The target is a polymerase beta nucleotidyltransferase domain-containing protein from the Parcubacteria group.

Target sequence: MSKDKVKKIVCSYAAELKKSNFPFASIFWFGSTAKGLANKFSDIDVAIFSDKLRRFENSSALWMAGSNVDGRIEPHGFTVADFNDKNNPMVNEIKKTGIRIV

Starting nanobody (both chains are numbered sequentially): QVKLEESGGGLVQAGGSLRLSCAASGSTFSIYKMGWFRQAPGKEREFVADIVLSTGRTYYADSVKGRFTIYRDNYKNTVYLQMNSLKPEDTAVYYCNAYDPDEVRKYWGQGTQVTVSS

The two are predicted to dock like this:
Amino acid sequence: MSKDKVKKIVCSYAAELKKSNFPFASIFWFGSTAKGLANKFSDIDVAIFSDKLRRFENSSALWMAGSNVDGRIEPHGFTVADFNDKNNPMVNEIKKTGIRIV
Amino acid sequence: QVKLEESGGGLVQAGGSLRLSCAASGSTFSIYKMGWFRQAPGKEREFVADIVLSTGRTYYADSVKGRFTIYRDNYKNTVYLQMNSLKPEDTAVYYCNAYDPDEVRKYWGQGTQVTVSS
Repeated sequence: MSKDKVKKIVCSYAAELKKSNFPFASIFWFGSTAKGLANKFSDIDVAIFSDKLRRFENSSALWMAGSNVDGRIEPHGFTVADFNDKNNPMVNEIKKTGIRIV
Repeated sequence: QVKLEESGGGLVQAGGSLRLSCAASGSTFSIYKMGWFRQAPGKEREFVADIVLSTGRTYYADSVKGRFTIYRDNYKNTVYLQMNSLKPEDTAVYYCNAYDPDEVRKYWGQGTQVTVSS
């Protein structure tokens, strides 16, 4: 699975969230597919930063949107404040190696 | 061509346990992952758990982490959801889901009712 194909999938995911009126500040593509290390069975890791995600029940919209675009999408929801949380190893990985899509 | 059949739902008291099953049949060769969503009356469908069939990697919604376990049968296209320490807020119709990346297609079951009484 090419990096260009995965990027198109992630852009479609962002469009799906916009179409469903889910508010977000930013979306990052990260993990093995963003590093070019993936095969067709790899997860497509996507980080969504949104204050709507202060309530965990709102994260279900992220999974529904993923299933409508490509079932390999694994969404990871964060609040906007989480972007500055130095104690979150996943956020640290996103900032270090992730690709901002929006 | 993929049919999903859920079973194992029912009525249980709070603190109890249930095990849901989802059997996939038909053209199942390229199913990437299977999982569970649930929908309570008047609420939107929400993610519960899934498992990537090739690796066994699992993911859980925060609301069920530590209480629910998803696992697969290695010899069948069947996944299970073991639900422990059930709470009234777990009451919902539970839907099995499967994704086939080669067909670019998602499949849903008809759902099984889980009712947790206080």

All structures and binding outcomes here are computed predictions, and none has been measured experimentally.

The first candidate is Y59V+Y99G+D102W. In the starting binder, Tyr59 of CDR2 rests on the target's Trp63 and Glu74. In CDR3, Tyr99 lies against target Asp70 and Gly71, hydrogen-bonding to the former, while Asp102 forms a salt bridge with target Lys40. Predicted binding after these mutations is far worse than that of the starting design. No reliable pose emerges, and the loss cannot be assigned to any one mutation.

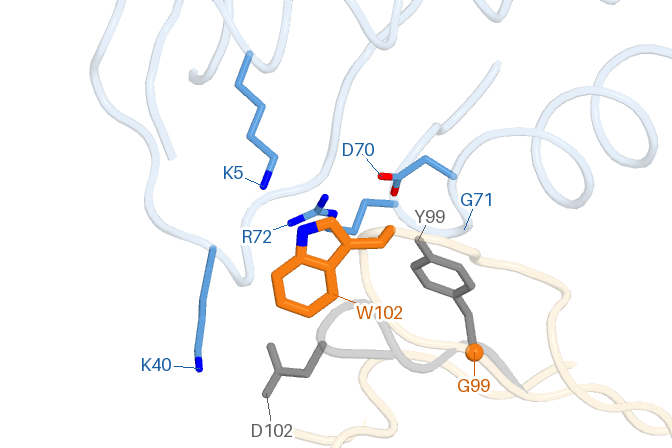
D102W and Y99G laid onto the earlier pose, with old side chains gray, new ones orange, and target residues, including Lys40, Asp70 and Gly71, blue. In every panel, a dashed line is a polar contact in that particular model; the text counts only contacts that most of the models share.

Y32A, also made from the starting design, truncates a CDR1 tyrosine that contacts target Phe41 and Arg72 and hydrogen-bonds to Asp43 and the backbone of Phe41 and Asp43. When it is applied, contact with the target is expected to weaken. The binder can no longer be placed with confidence, plausibly because nothing replaces the ring and its hydroxyl.

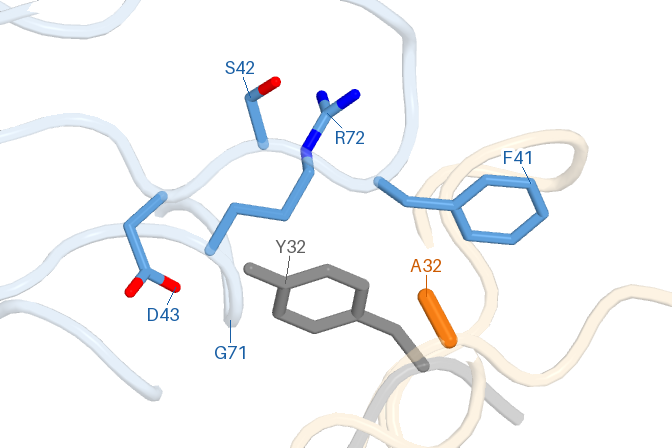
Y32A beside target Phe41, Asp43 and Arg72.

K106T replaces a CDR3 lysine that leans on target Ser67 and hydrogen-bonds to Asn68. Introducing it raises predicted affinity, making this the best design so far. Thr106 hydrogen-bonds to the backbone of Ser67, although binder Asp102 loses its salt bridge. A short, branched side chain may cost less to immobilize than a flexible lysine.

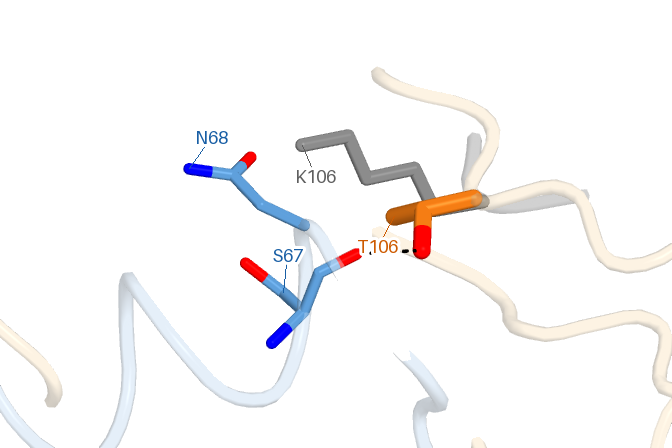
K106T with target Ser67 and Asn68.

T55S alters a CDR2 threonine that has no lasting contact with the target. This variant's computed binding is on par with that of the best design so far, and it is not retained. Serine finds no partner either, so the missing methyl group probably matters little.

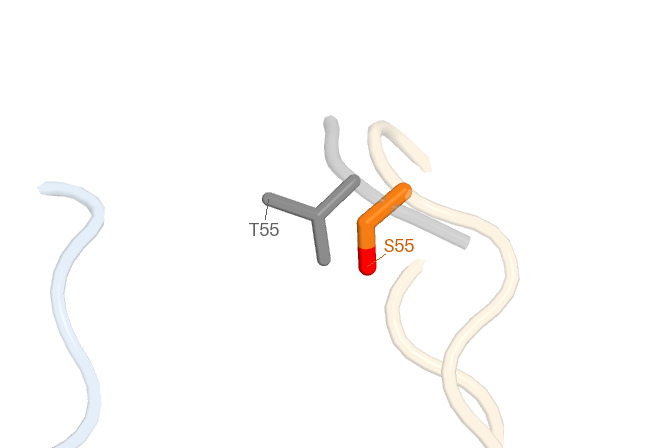
T55S, with no target residue close enough to be drawn.

D50W puts tryptophan in place of a CDR2 aspartate that only grazes target Trp63. Relative to the best design so far, predicted binding deteriorates sharply. No dependable pose is found; there may be too little room here for an indole ring.

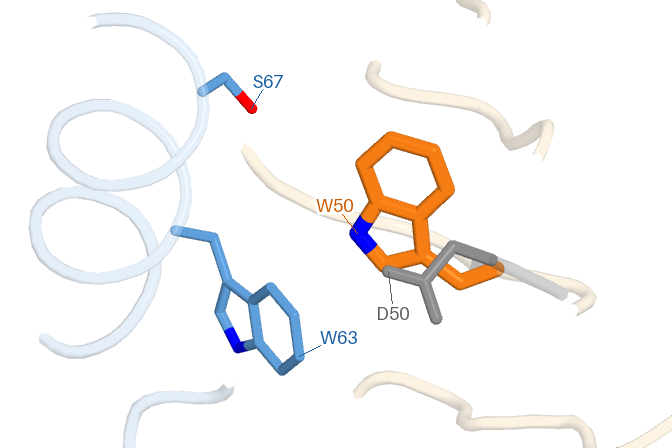
D50W near target Trp63 and Ser67.

Y99F removes the hydroxyl through which binder Tyr99, lying against target Asp70 and Gly71, bonds to Asp70. Modelled binding after this mutation is better than that of the best design so far, and Phe99 is carried forward with Thr106. The ring now contacts target Arg72 as well. The hydrogen bond may not have repaid the cost of stripping water from the hydroxyl.

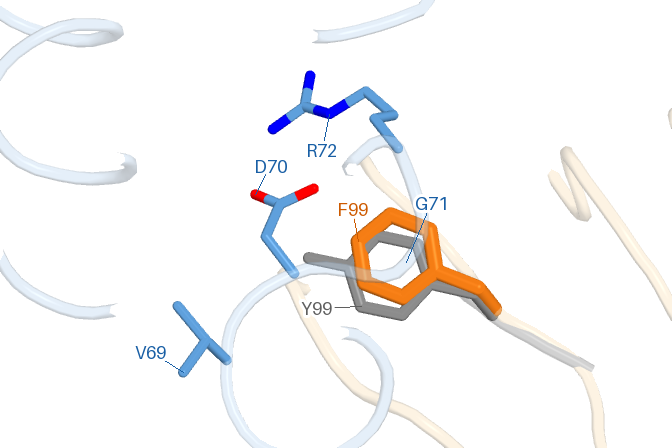
Y99F against target Asp70, Gly71 and Arg72.

F99N exchanges the ring lying on target Asp70, Gly71 and Arg72 for a small amide. With it in place, contact with the target is predicted to weaken greatly. The pose becomes uncertain, suggesting that a small polar group cannot replace the ring's broad surface.

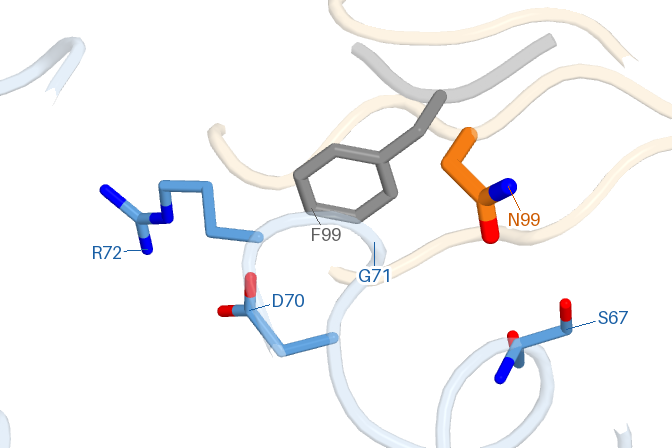
F99N among target Asp70, Gly71 and Arg72.

F99Y+V104M+T106K changes CDR3, where Phe99 covers target Asp70 through Arg72, Val104 brushes target Val69 and Asp70, and Thr106 touches target Ser67 and bonds to its backbone. The combination greatly lowers predicted affinity. Tyr99 and Lys106 regain their hydrogen bonds to target Asp70 and Asn68, and Met104 makes no stable contact. Elsewhere, binder Arg57 loses a salt bridge to target Glu74, and binder Trp108 leaves target Met64. Undoing two favorable mutations probably contributes, though the methionine's share is unknown.

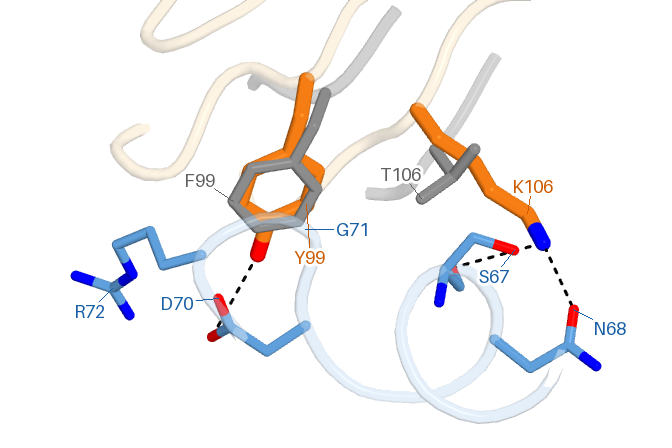
F99Y and T106K with target Ser67, Asn68, Asp70 and Arg72.

Y32L+V52T+D102S spans all three CDRs. Binder Tyr32 contacts target Phe41 and Arg72 and bonds to Asp43, which binder Val52 just reaches; Asp102 is again paired with target Lys40 in the best design so far. The variant's computed binding is weaker than that design's. Leu32 keeps the packing without the hydrogen bond, Thr52 remains marginal, and Ser102 disengages. The lost polar contacts may outweigh a new salt bridge between binder Lys33 and target Asp43.

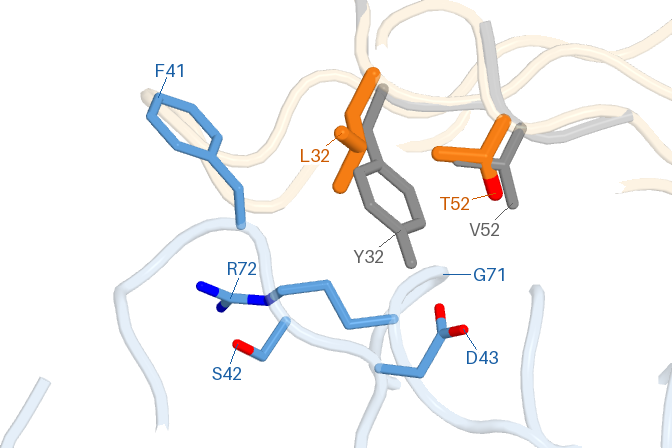
Y32L and V52T near target Phe41, Asp43 and Arg72.

V104T gives a hydroxyl to the CDR3 position that skims target Val69 and Asp70. Relative to the best design so far, predicted binding is essentially unchanged, and valine stays. Threonine has a similar shape and touches the same residues just as lightly, which probably explains the tolerance.

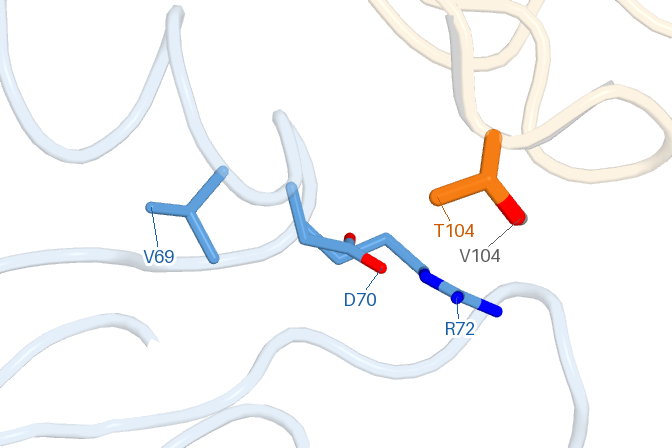
V104T beside target Val69 and Asp70.

Y59W enlarges the CDR2 ring resting on target Trp63. Modelled binding after the mutation is on par with that of the best design so far, which keeps its tyrosine. Trp59 meets the same target residue, and its extra surface appears to add nothing useful.

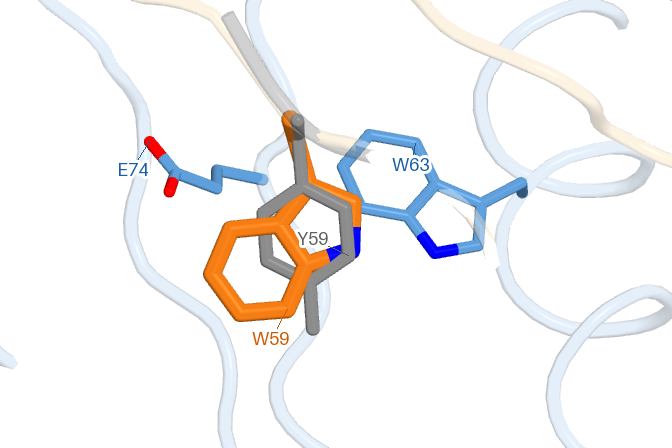
Y59W with target Trp63 and Glu74.

F99I substitutes a branched aliphatic side chain for the ring on target Asp70, Gly71 and Arg72. When it is applied, contact with the target is expected to weaken severely. No trustworthy pose results, which suggests that hydrophobicity alone is insufficient here and that shape matters.

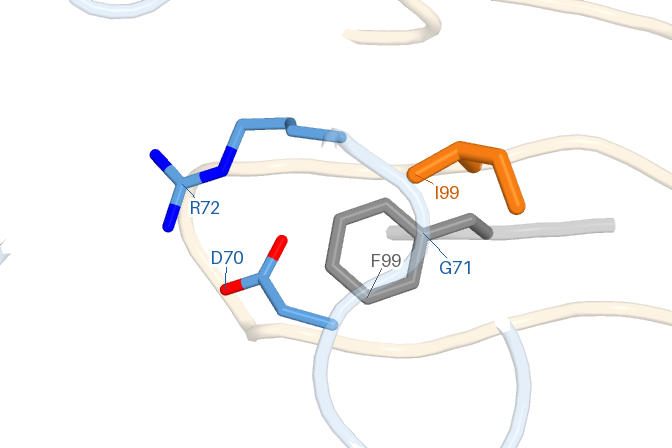
F99I facing target Asp70, Gly71 and Arg72.

K33F+F99L+T106Y replaces that same ring along with two hydrogen-bonding residues: Lys33 of CDR1, which reaches the backbone of target Gly71, and Thr106, which reaches that of target Ser67. Introducing these mutations lowers predicted affinity by a wide margin. With the pose unresolved, their effects cannot be separated, although the result resembles other losses of the ring at position 99.

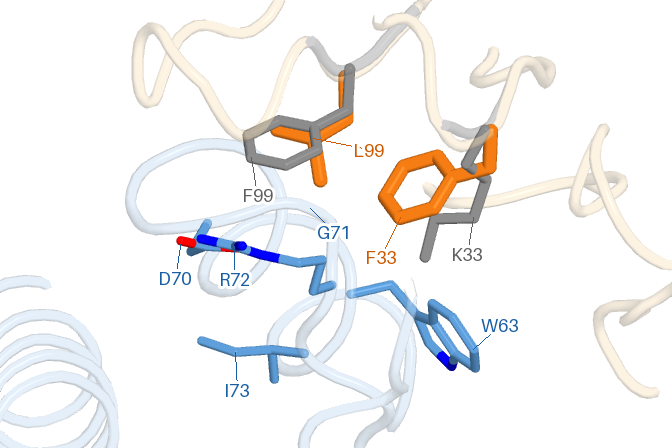
F99L and K33F laid onto the earlier pose, near target Trp63, Asp70, Gly71 and Arg72.

F99H offers target Asp70, Gly71 and Arg72 an imidazole in place of the phenyl ring they contact. This variant's computed binding is far weaker than that of the best design so far, and its placement is uncertain. Histidine is flat and aromatic, but probably too small or too polar for this site.

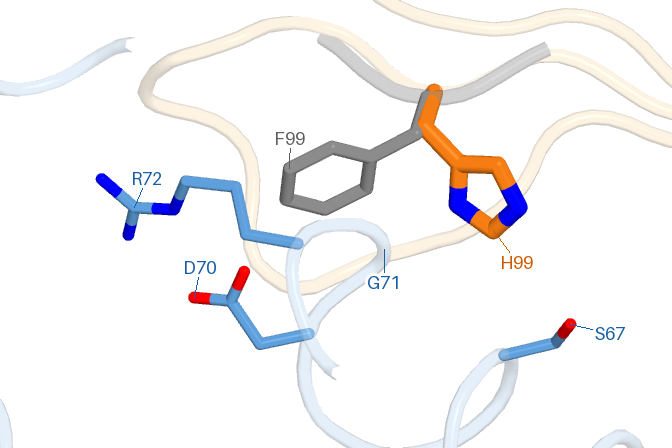
F99H alongside target Asp70, Gly71 and Arg72.

Y59F+F99Y+T106G alters the binder residues that contact, respectively, target Trp63, the Asp70 to Arg72 loop, and Ser67. Relative to the best design so far, predicted binding deteriorates greatly. Phe59 touches target Trp63 and Glu74, and Tyr99 bonds to Asp70 again, but Gly106 holds no contact and binder Phe37 parts from Trp63. The restored hydroxyl and the lost grip on Ser67 may both contribute.

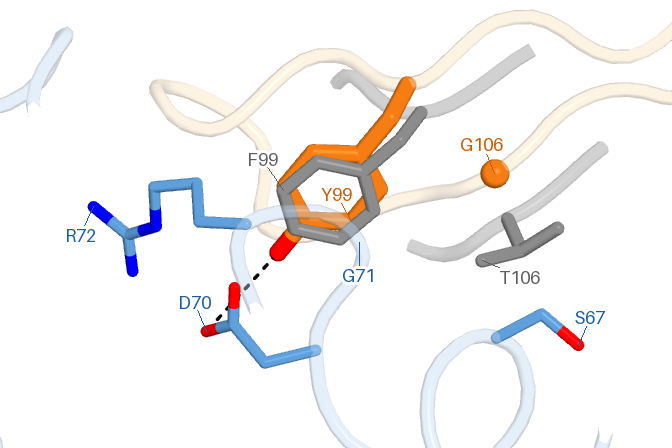
F99Y and T106G with target Ser67, Asp70, Gly71 and Arg72.

Y59G removes the CDR2 side chain that sits on target Trp63. Modelled binding after this mutation is worse than that of the best design so far. Gly59 has no persistent contact, and binder Thr106 loses its packing against target Ser67. Since tryptophan is tolerated, position 59 seems to need enough bulk to reach Trp63.

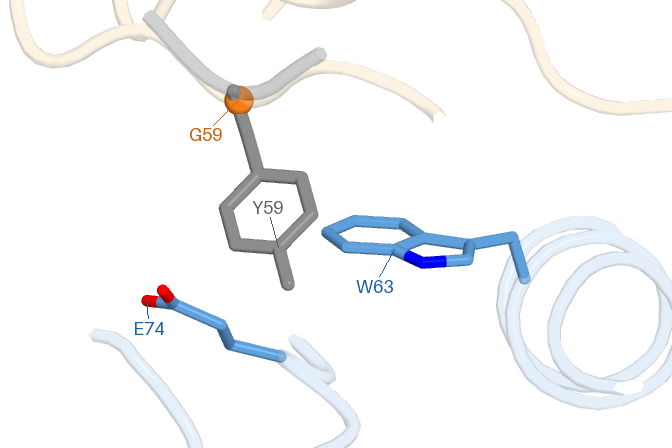
Y59G near target Trp63 and Glu74.

K33R+R57N+F99Y changes Lys33, bonded to the backbone of target Gly71; Arg57 of CDR2, salt-bridged to target Asp43 and Glu74; and Phe99, lying on target Asp70 through Arg72. When these are applied, contact with the target is predicted to weaken greatly. Arg33 keeps the backbone bond and gains a salt bridge to Asp43, and Tyr99 bonds to Asp70. However, Asn57 loses both bridges, and binder Thr106 no longer packs against target Ser67. The lost bridges and the return to tyrosine are the likeliest causes.

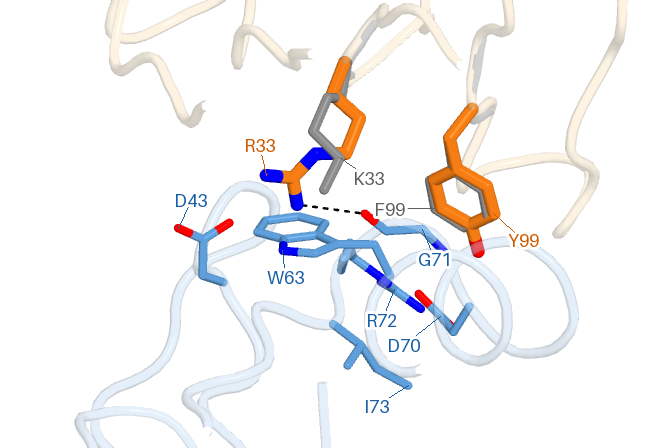
F99Y and K33R among target Asp43, Asp70, Gly71 and Arg72.

Y32A+V52R+S54R removes the tyrosine that contacts target Phe41, Arg72 and Asp43. It also places arginines in CDR2, where Val52 scarcely reaches Asp43 and Ser54 has no regular partner. Introducing this set raises predicted affinity, and all three mutations enter the best design so far. Arg52 forms a salt bridge with target Asp43 and hydrogen-bonds to the backbone of Arg72 and Ile73, while Ala32 and Arg54 touch target Phe41. Binder Tyr59 gains hydrogen bonds to target Asp43 and Glu74, whereas binder Lys33 loses its bond to Gly71. Because Y32A alone was unfavorable in the starting design, the arginines probably compensate for it, perhaps using the space it frees.

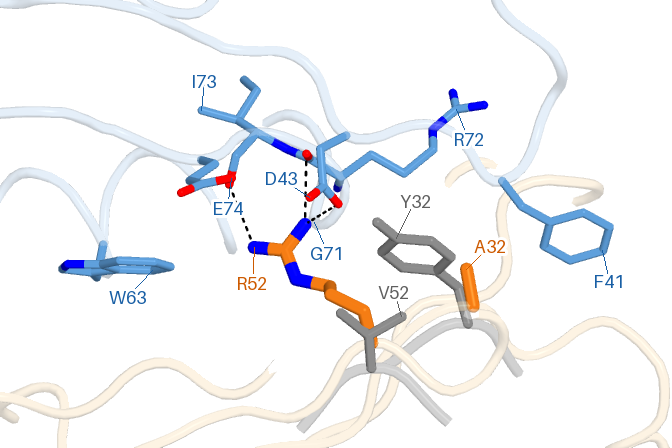
Y32A and V52R with target Phe41, Asp43, Arg72 and Ile73.

P101V replaces a CDR3 proline that rests on target Arg72. This variant's computed binding is stronger than that of the best design so far, and the mutation is kept. Val101 contacts target Lys40 and Phe41 as well as Arg72, and binder Asp50 settles against target Trp63. The wider packing probably outweighs two losses: binder Ala32 leaves Phe41, and binder Tyr59 gives up its bond to Asp43.

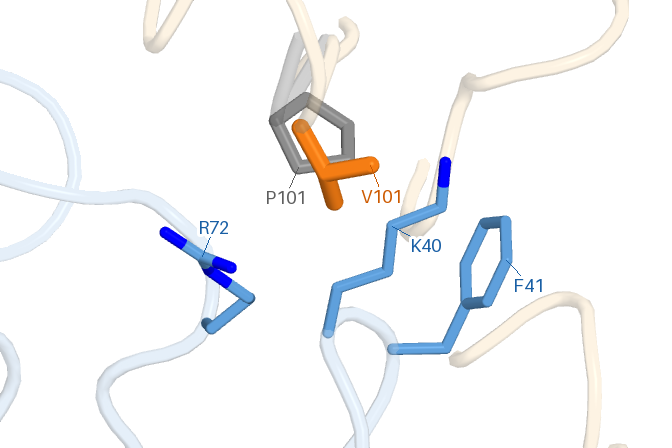
P101V against target Lys40, Phe41 and Arg72.

The best design overall carries Y32A+V52R+S54R+Y99F+P101V+K106T. Its predicted binding is far better than that of the starting nanobody, and its interface is modelled with confidence.

Final sequence: QVKLEESGGGLVQAGGSLRLSCAASGSTFSIAKMGWFRQAPGKEREFVADIRLRTGRTYYADSVKGRFTIYRDNYKNTVYLQMNSLKPEDTAVYYCNAFDVDEVRTYWGQGTQVTVSS

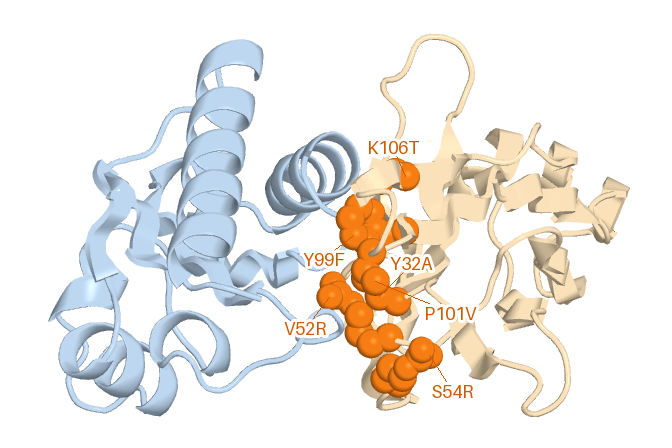
The final complex, with the target pale blue, the binder pale orange, and side chains that differ from the start as orange spheres.

Against this target, the predictions most clearly favor phenylalanine at binder position 99, lying on the target's Asp70 to Arg72 loop. Nearby, they favor valine at 101 to contact target Lys40, Phe41 and Arg72, and threonine at 106 to bond to the backbone of target Ser67. The target's acidic Asp43 and Glu74 are met by positive charge from binder Arg52 and Arg57, while binder Arg54 covers target Phe41, although these arginines were only varied in combinations. A large aromatic residue at 59, tyrosine or tryptophan, suits target Trp63. Binder framework residues Phe37, Arg45, Phe47 and Trp108 complete the modelled packing around target Trp63 and Met64.

The predictions disfavor smaller, more polar or aliphatic replacements for Phe99, tryptophan at 50, glycine at 59, and removing Tyr32 without supplying other contacts. Conservative mutations at the binder's peripheral positions 55 and 104 are expected to make little difference.